The target was arsenate reductase (glutaredoxin) from Pseudomonadota.

Target sequence: MITYTLYHNPRCSKSRQTLSLLEQHGITPNIVLYLKTPPSPAILASCLTALGLSPRALLRTQEEAYTTLNLASEQCTDAQLLQAMSDNPALIERPIVMKQTADSCQAILGRPPENVLQLLSQ

Starting nanobody, numbered sequentially along the chain: QVQLVEYGGGSVQAGGYLRLSCVASGSISSIDSAGWYRQAPGKERELVASITYTGITNYADSVKGRFTISRDNAKNTVYLQMNSLKPEDTAVYYCAADIYTDDDTEYWGQGTQVTVSS

Structure prediction before any mutation:
């Protein structure tokens, strides 16, 4: 079975537009309000694998916590970056759309929202 | 008040190359995410390439391997390198972007013409 999960911030226009685009294509994703229910480091690692990205690619580097926690330091390990995003979910780039099938997991960032159409072309 | 201005459009022969740039001014915050779109006469505007602040890129299938999007955050500029141009690439090219401090507003340039003759 195919399931979609949207890591959603309702105050983000790109996140809202991404949800609207999925709905226009007949998809009702599982909604994760990641600012209220932050993903664990393990869940973030799974998202990054599906995205094909390093933790640094997912960080919103203009957020206050990025500077306050000195996350630019090359001494930060991937595990420390994942934990920082879990503890400070405003650091997480959004929206993330996950597509899960029996055999695979794919993901894309909906920035701009039209990027999610690449997941829908099967 | 943010303004996006595209540069680098023009006419080239098929097989040629062009480099577009999109410069943002009027904000103390840099371009967050950006995309290059194009619209040929009688066609819908399409996303050609996109880039996030940290450099994550995506491309339309029609341009993969030929076009490269890049950015220089210090200059508040996004680029589109267009190689191996085809007549089918003829369009008005638009830069669109959001700004970190104004995530609800999508800013658009006025567009630059790219013409590829056979």
């Amino acid at each position: 079975m195919i399931t979609y999960t949207l890591y959603h911030n309702p105050r983000c226009s790109k996140s809202r537009q991404t949800l609207s685009l999925l709905e226009q294509h007949g998809i009702t994703p599982n909604i994760v309000l990641y600012l209220k229910t932050p993903p664990s480091p393990a869940i973030l690692a799974s998202c990054l694998t599906a995205l094909g990205l390093s933790p640094r690619a997912l960080l919103r580097t203009q957020e206050e916590a990025y500077t306050t926690l000195n996350l630019a330091s090359e001494q930060c390990t991937d595990a420390q970056l994942l934990q920082a995003m879990s503890d400070n979910p405003a650091l997480i780039e959004r929206p993330i759309v996950m597509k899960q099938t029996a055999d695979s997991c794919q993901a894309i960032l909906g920035r701009p929202p039209e990027n999610v159409l690449q997941l829908l072309s099967q | 008040q943010v303004q996006l201005v595209e540069y680098g459009g023009g006419s080239v022969q098929a097989g040629g190359y062009l480099r577009l740039s999109c410069v943002a001014s009027g904000s103390i915050s840099s371009i967050d995410s950006a995309g290059w779109y194009r619209q040929a006469p009688g066609k819908e505007r399409e996303l050609v390439a996109s880039i996030t602040y940290t450099g994550i890129t995506n491309y339309a299938d029609s341009v993969k391997g030929r076009f490269t999007i890049s950015r220089d955050n210090a200059k508040n500029t996004v680029y589109l390198q267009m190689n191996s141009l085809k007549p089918e690439d003829t369009a008005v090219y638009y830069c669109a972007a959001d700004i970190y401090t104004d995530d609800d507003t999508e800013y658009w340039g006025q567009g630059t013409q790219v013409t590829v003759s056979s």

Every structure here was computed, and every statement about binding is a prediction drawn from those structures, with no measurement behind it.

## Variant 1: D32E

The substitution D32E, in CDR1, lowered predicted affinity. The binder's D32 formed a salt bridge with target R111 while lying near the like-charged E93. The longer glutamate also reached target R60 and R94 but remained close to E93. The added bridges do not explain the decline, and the starting design stayed the running best.

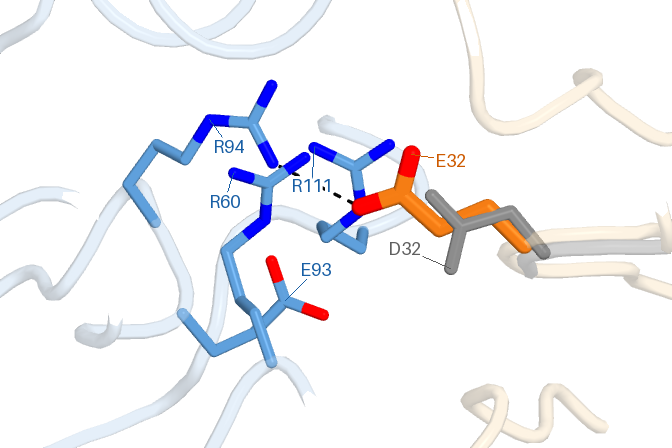
D32E with target R60, E93, R94 and R111, showing the old side chain in gray, the new one in orange and target residues in blue. Throughout, dashed lines are the polar contacts of just the one model drawn; the text follows the consensus of the predictions, so the two can differ.

## Variant 2: T54S and Y100D

Predicted affinity fell when T54S in CDR2 was combined with Y100D in CDR3. Serine preserved the threonine's hydrogen bond to the backbone of target A57. Tyrosine had rested against target R60 and Q62 and hydrogen-bonded to E63, whereas aspartate made no lasting contact. The backbone of binder D103 also lost its bond to target S13. The larger disruption was at position 100, but neither substitution was isolated.

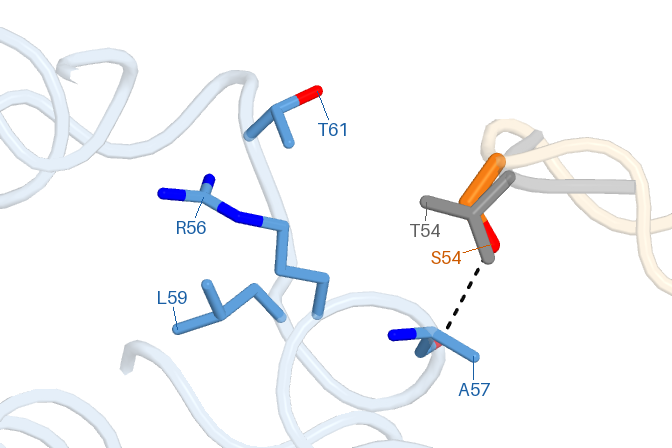
T54S beside target R56, A57, L59 and T61.

## Variant 3: S33W

With S33W in CDR1, predicted affinity was far lower. The small serine had only grazed target R111, and the tryptophan variant could not be placed reliably on the target. The bulky indole was probably too large for the available space.

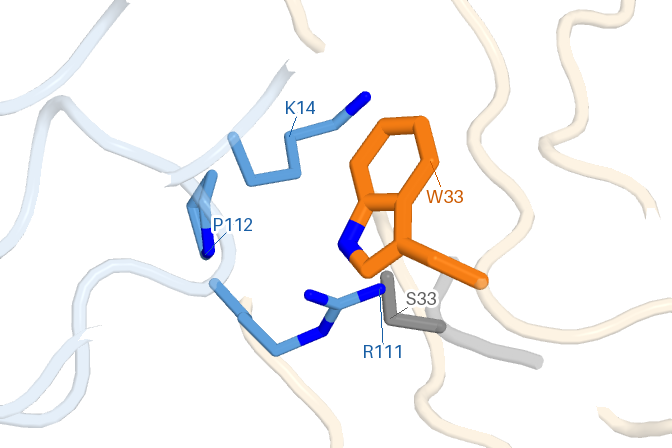
S33W with target K14, R111 and P112.

## Variant 4: Y100F

Y100F gave lower predicted affinity than the running best. Phenylalanine still lay against target R60 and Q62, but without a hydroxyl it could not hydrogen-bond to target E63. That bond seemed to help an aromatic ring in this setting, at least in the starting design.

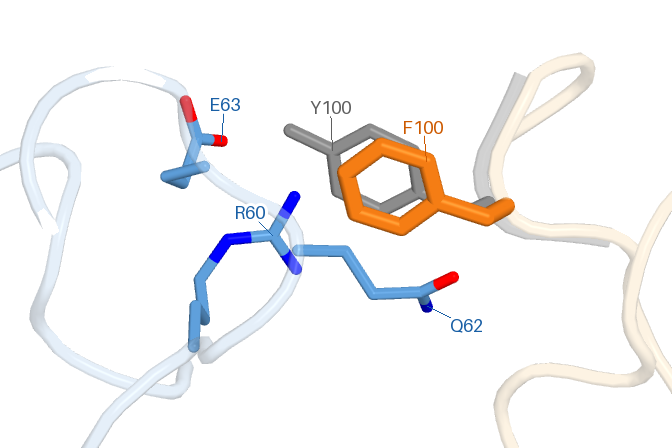
Y100F near target R60, Q62 and E63.

## Variant 5: T52S and Y53S

The paired CDR2 substitutions T52S and Y53S reduced predicted affinity sharply. Binder position 52 had no persistent target contact with either side chain. At position 53, the tyrosine ring had leaned on target Q62, while serine merely brushed target E93. Loss of the ring is a plausible cause, although the pair does not separate the two effects.

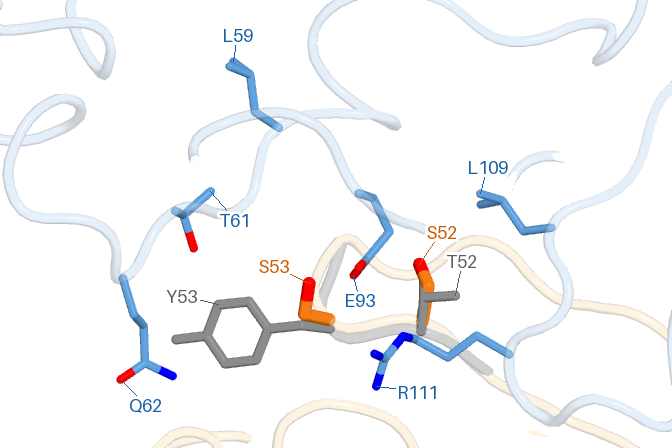
Y53S and T52S with target L59, T61, Q62, E93, L109 and R111.

## Variant 6: T54D

Predicted affinity was much lower with T54D. Threonine had hydrogen-bonded to the backbone of target A57; with aspartate, no dependable binding arrangement emerged. If this site presents backbone carbonyl oxygens, a carboxylate would suit it poorly, since it is negatively charged and has no hydrogen to donate.

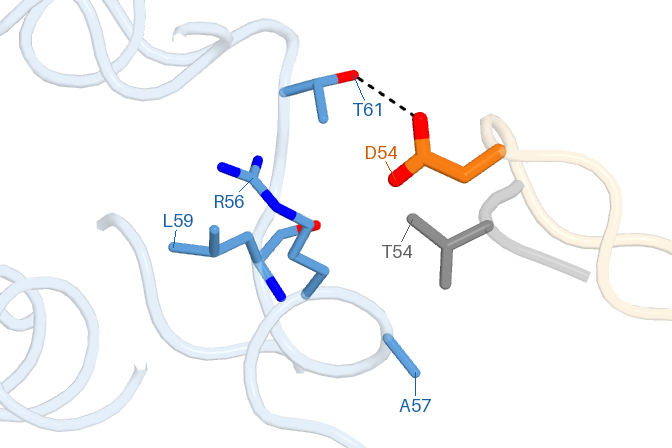
T54D beside target R56, A57, L59 and T61.

## Variant 7: Y100H

Y100H lowered predicted affinity. Histidine retained contact with target Q62 but not the tyrosine's contact with R60 or its bond to E63, and binder Y53 came away from Q62. Binder D103 gained a salt bridge with target R60, and binder D104 a bond to the backbone of target S13. These gains apparently did not offset the losses around the smaller ring.

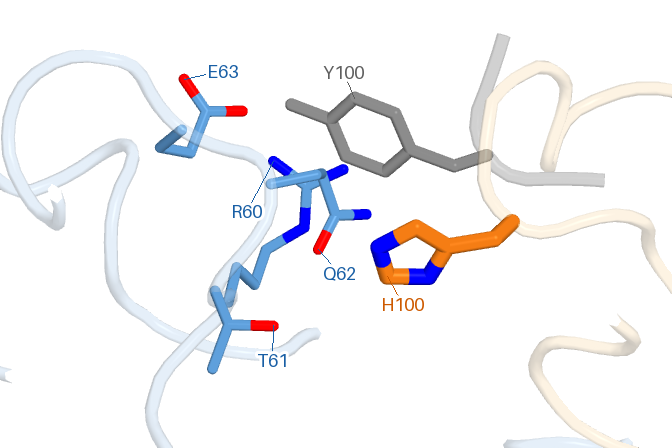
Y100H with target R60, T61, Q62 and E63.

## Variant 8: D98Q

A large drop in predicted affinity followed D98Q in CDR3. Aspartate had lain against target K14 and formed a salt bridge with R111. Glutamine stayed against K14 and hydrogen-bonded to target S13 and R111. Neutral hydrogen bonds thus seemed a poor replacement for a negative charge near these basic side chains.

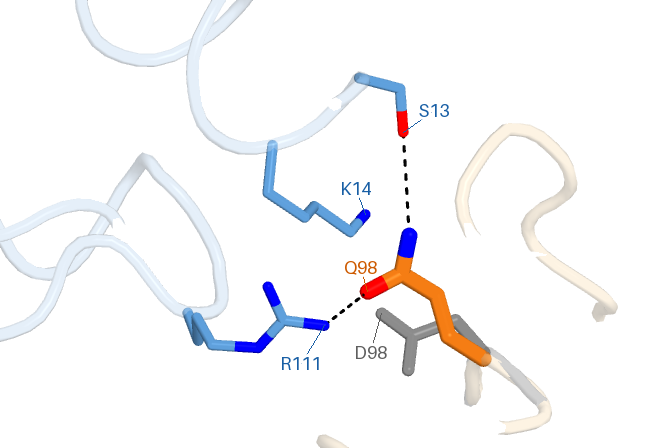
D98Q among target S13, K14 and R111.

## Variant 9: S33V and T54N

Together, S33V and T54N raised predicted affinity and became the running best. Valine settled against target R111, which serine had hardly reached, suggesting room for a compact side chain where tryptophan had failed. Asparagine kept the bond to the backbone of target A57 and added one to that of L59; unlike aspartate, its amide can donate hydrogen bonds. The gain came despite binder D103 losing its salt bridges with target R94 and R111, and cannot be assigned to either substitution alone.

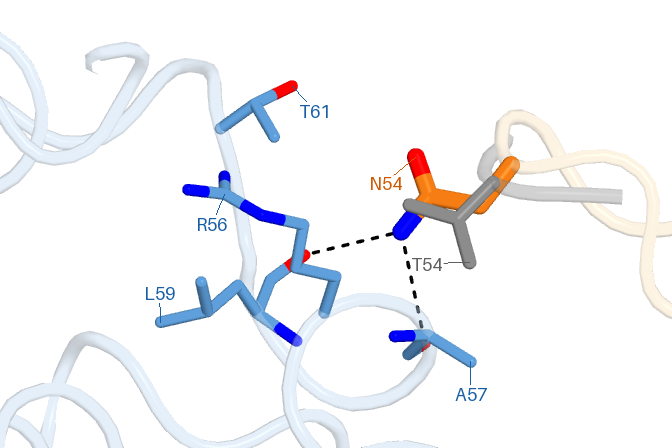
T54N beside target R56, A57, L59 and T61.

## Variant 10: Y53T

Y53T left predicted affinity below that of the running best. Threonine made no sustained contact where tyrosine had met target Q62, and the binder's framework residue Y37 lost contact with target E114. As with serine, a short side chain appeared unable to stand in for the ring.

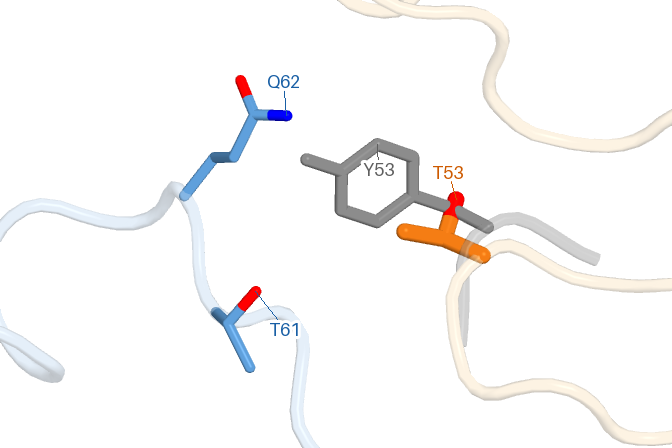
Y53T with target T61 and Q62.

## Variant 11: I56V and D103Y

Predicted affinity was essentially unchanged by I56V in CDR2 together with D103Y in CDR3. Valine, like isoleucine, nestled against target L53 and A57, and binder N54 gained a bond to the backbone of target R56. Position 103 kept its hydrogen bond to target S13, which used the binder's backbone and so did not require aspartate. Neither substitution was retained at this stage.

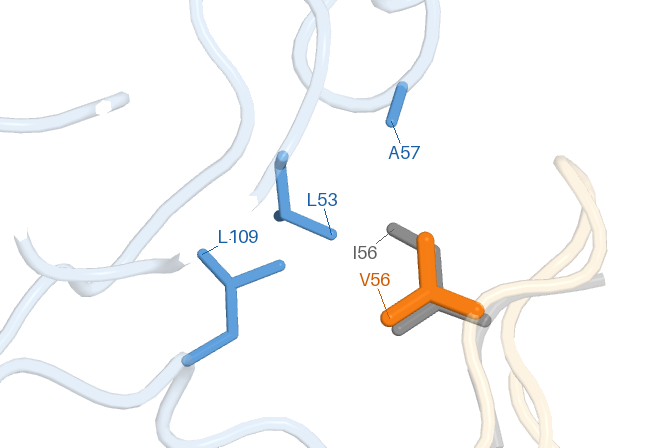
I56V with target L53, A57 and L109.

## Variant 12: I56V

On its own, I56V gave higher predicted affinity and was carried into the running best. The hydrophobic contact with target L53 and A57 persisted, binder N54 again reached the backbone of target R56, and binder D103 regained its salt bridge with target R94. Removing a methyl group may have let CDR2 sit closer. The comparison also implies that D103Y had cancelled this benefit in the preceding variant.

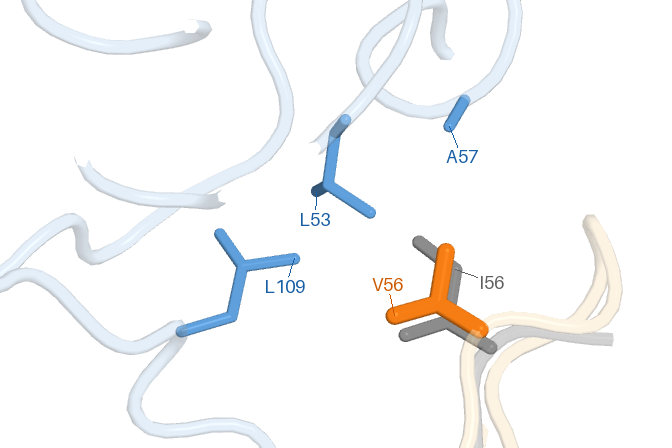
The single substitution I56V with target L53, A57 and L109.

## Variant 13: D104Y

D104Y, in CDR3, decreased predicted affinity. Aspartate had formed a salt bridge with target R16, whereas tyrosine only skimmed target S13 and R16. The uncharged ring presumably offered too little contact to repay the lost ion pair.

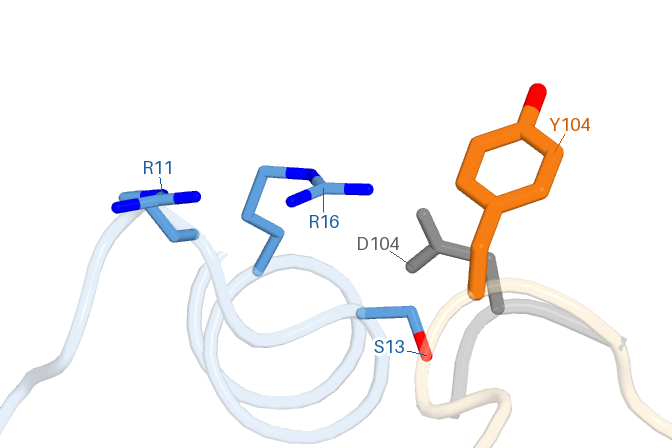
D104Y near target R11, S13 and R16.

## Variant 14: Y100L and D103L

The combination of Y100L and D103L left predicted affinity about level. Binder L100 only grazed target Q62, giving up the tyrosine's contacts with R60 and E63. Binder L103 was marginally in touch with target R94, without the aspartate's bond to S13 or bridges to R94 and R111. The bridges from binder D98 to target R111 and binder D104 to target R16 also disappeared. The contacts do not explain why so many losses were tolerated, and the pair was not kept.

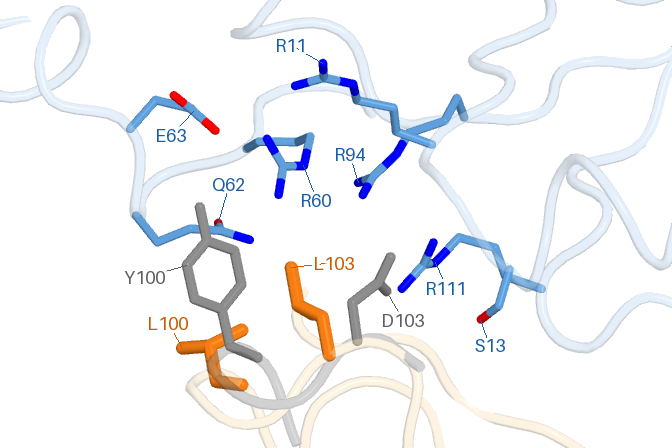
D103L and Y100L with target R11, S13, R60, Q62, E63, R94 and R111.

## Variant 15: S50G

Predicted affinity rose with S50G in CDR2, which joined the running best. Serine had touched target P112 and hydrogen-bonded to N115, while glycine scarcely met P112. Binder V33, however, now reached target K14 and P112, so removing the side chain may have allowed a closer fit. The improvement survived the loss of the salt bridges from binder D98 to target R111 and binder D103 to target R94.

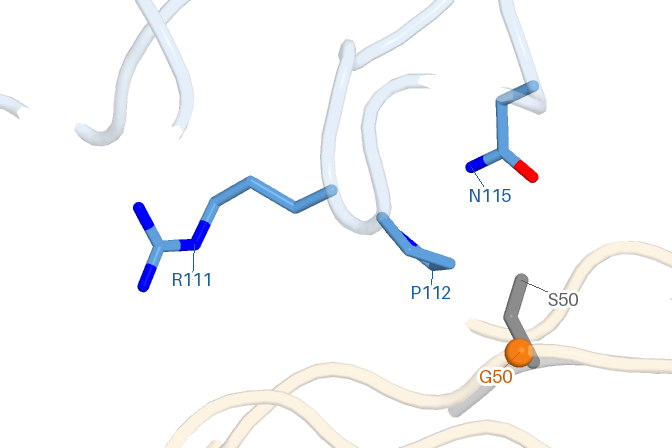
S50G with target R111, P112 and N115.

## Variant 16: V56M

V56M brought predicted affinity far below the running best. Methionine kept the valine's contact with target L53 but not with A57. Binder N54 lost its bonds to the backbone of target R56 and A57, and the backbone of binder Y59 its bond to target Q118. The longer side chain probably displaced CDR2, a cost not recovered by new contacts from binder Y100 to target R60 and the E63 backbone, or between the backbones of binder D103 and target S13.

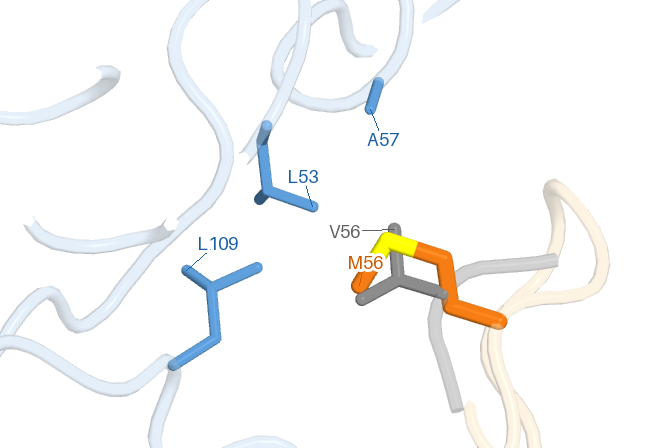
V56M with target L53, A57 and L109.

## Variant 17: D103T

D103T made no appreciable difference to predicted affinity and was not adopted. Aspartate had hydrogen-bonded to target S13 through both backbone and side chain, whereas threonine held no stable contact. Binder E106 gained a salt bridge with target K14, which may have compensated.

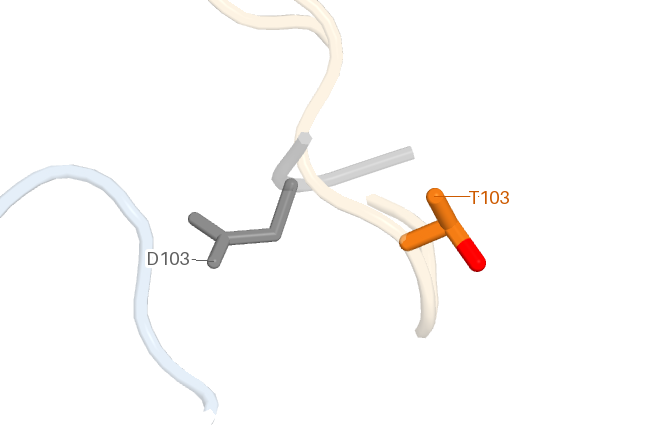
D103T with the old binder laid onto the new pose, where no target residue is close enough to be drawn.

## Variant 18: Y100I

Predicted affinity remained about the same with Y100I, so the running best stood. Isoleucine only brushed target Q62 and lacked the tyrosine's bond to E63, and binder Y53 also left Q62. Meanwhile, the backbone of binder D103 bonded to target K14, and binder D32 moved away from the like-charged target E93. These shifts may have balanced out, indicating that tyrosine was not indispensable in this later design.

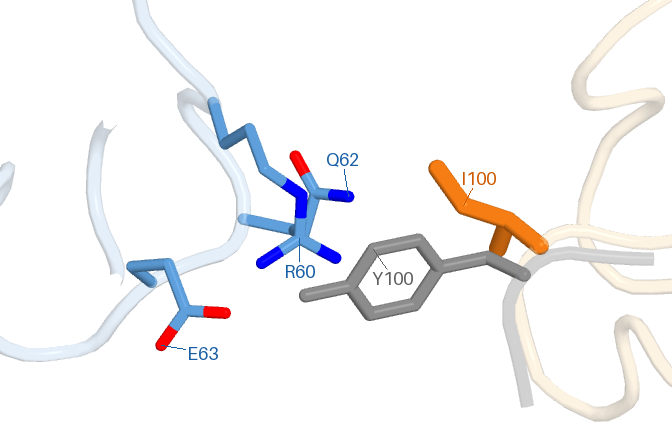
Y100I near target R60, Q62 and E63.

## The resulting design

The best design was variant 15, carrying S33V, S50G, T54N and I56V. Its predicted affinity was far higher than that of the starting nanobody, and its interface was modelled with confidence.

Final sequence: QVQLVEYGGGSVQAGGYLRLSCVASGSISSIDVAGWYRQAPGKERELVAGITYNGVTNYADSVKGRFTISRDNAKNTVYLQMNSLKPEDTAVYYCAADIYTDDDTEYWGQGTQVTVSS

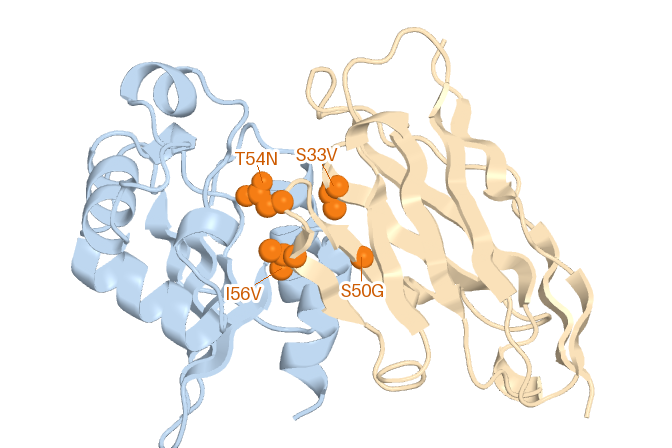
The whole final complex, with the target in pale blue, the binder in pale orange and side chains that differ from the start as orange spheres.

The predictions favored a close fit by compact side chains in CDR1 and CDR2. Binder V33 lay against target K14, R111 and P112, apparently helped by glycine at position 50. Binder V56 met target L53 and A57, while the neutral amide of binder N54 bonded to the backbone of target R56, A57 and L59, although positions 33 and 54 were improved only as a pair. A large ring was preferred at binder position 53, beside target Q62. Binder Y37, L47, N58 and Y59, never varied, extended the interface over target I108, P112, E114, N115 and Q118.

The target's basic residues favored aspartates on the binder: D32 facing R111, D98 facing K14 and D104 facing R16. Binder positions 100 and 103 were more permissive in the later designs, though no replacement was seen to improve on tyrosine and aspartate. The predictions argued against great bulk at binder position 33, a long side chain at 56, negative charge at 54, short side chains at 53, lengthening D32, and removing the charge at 98 or 104.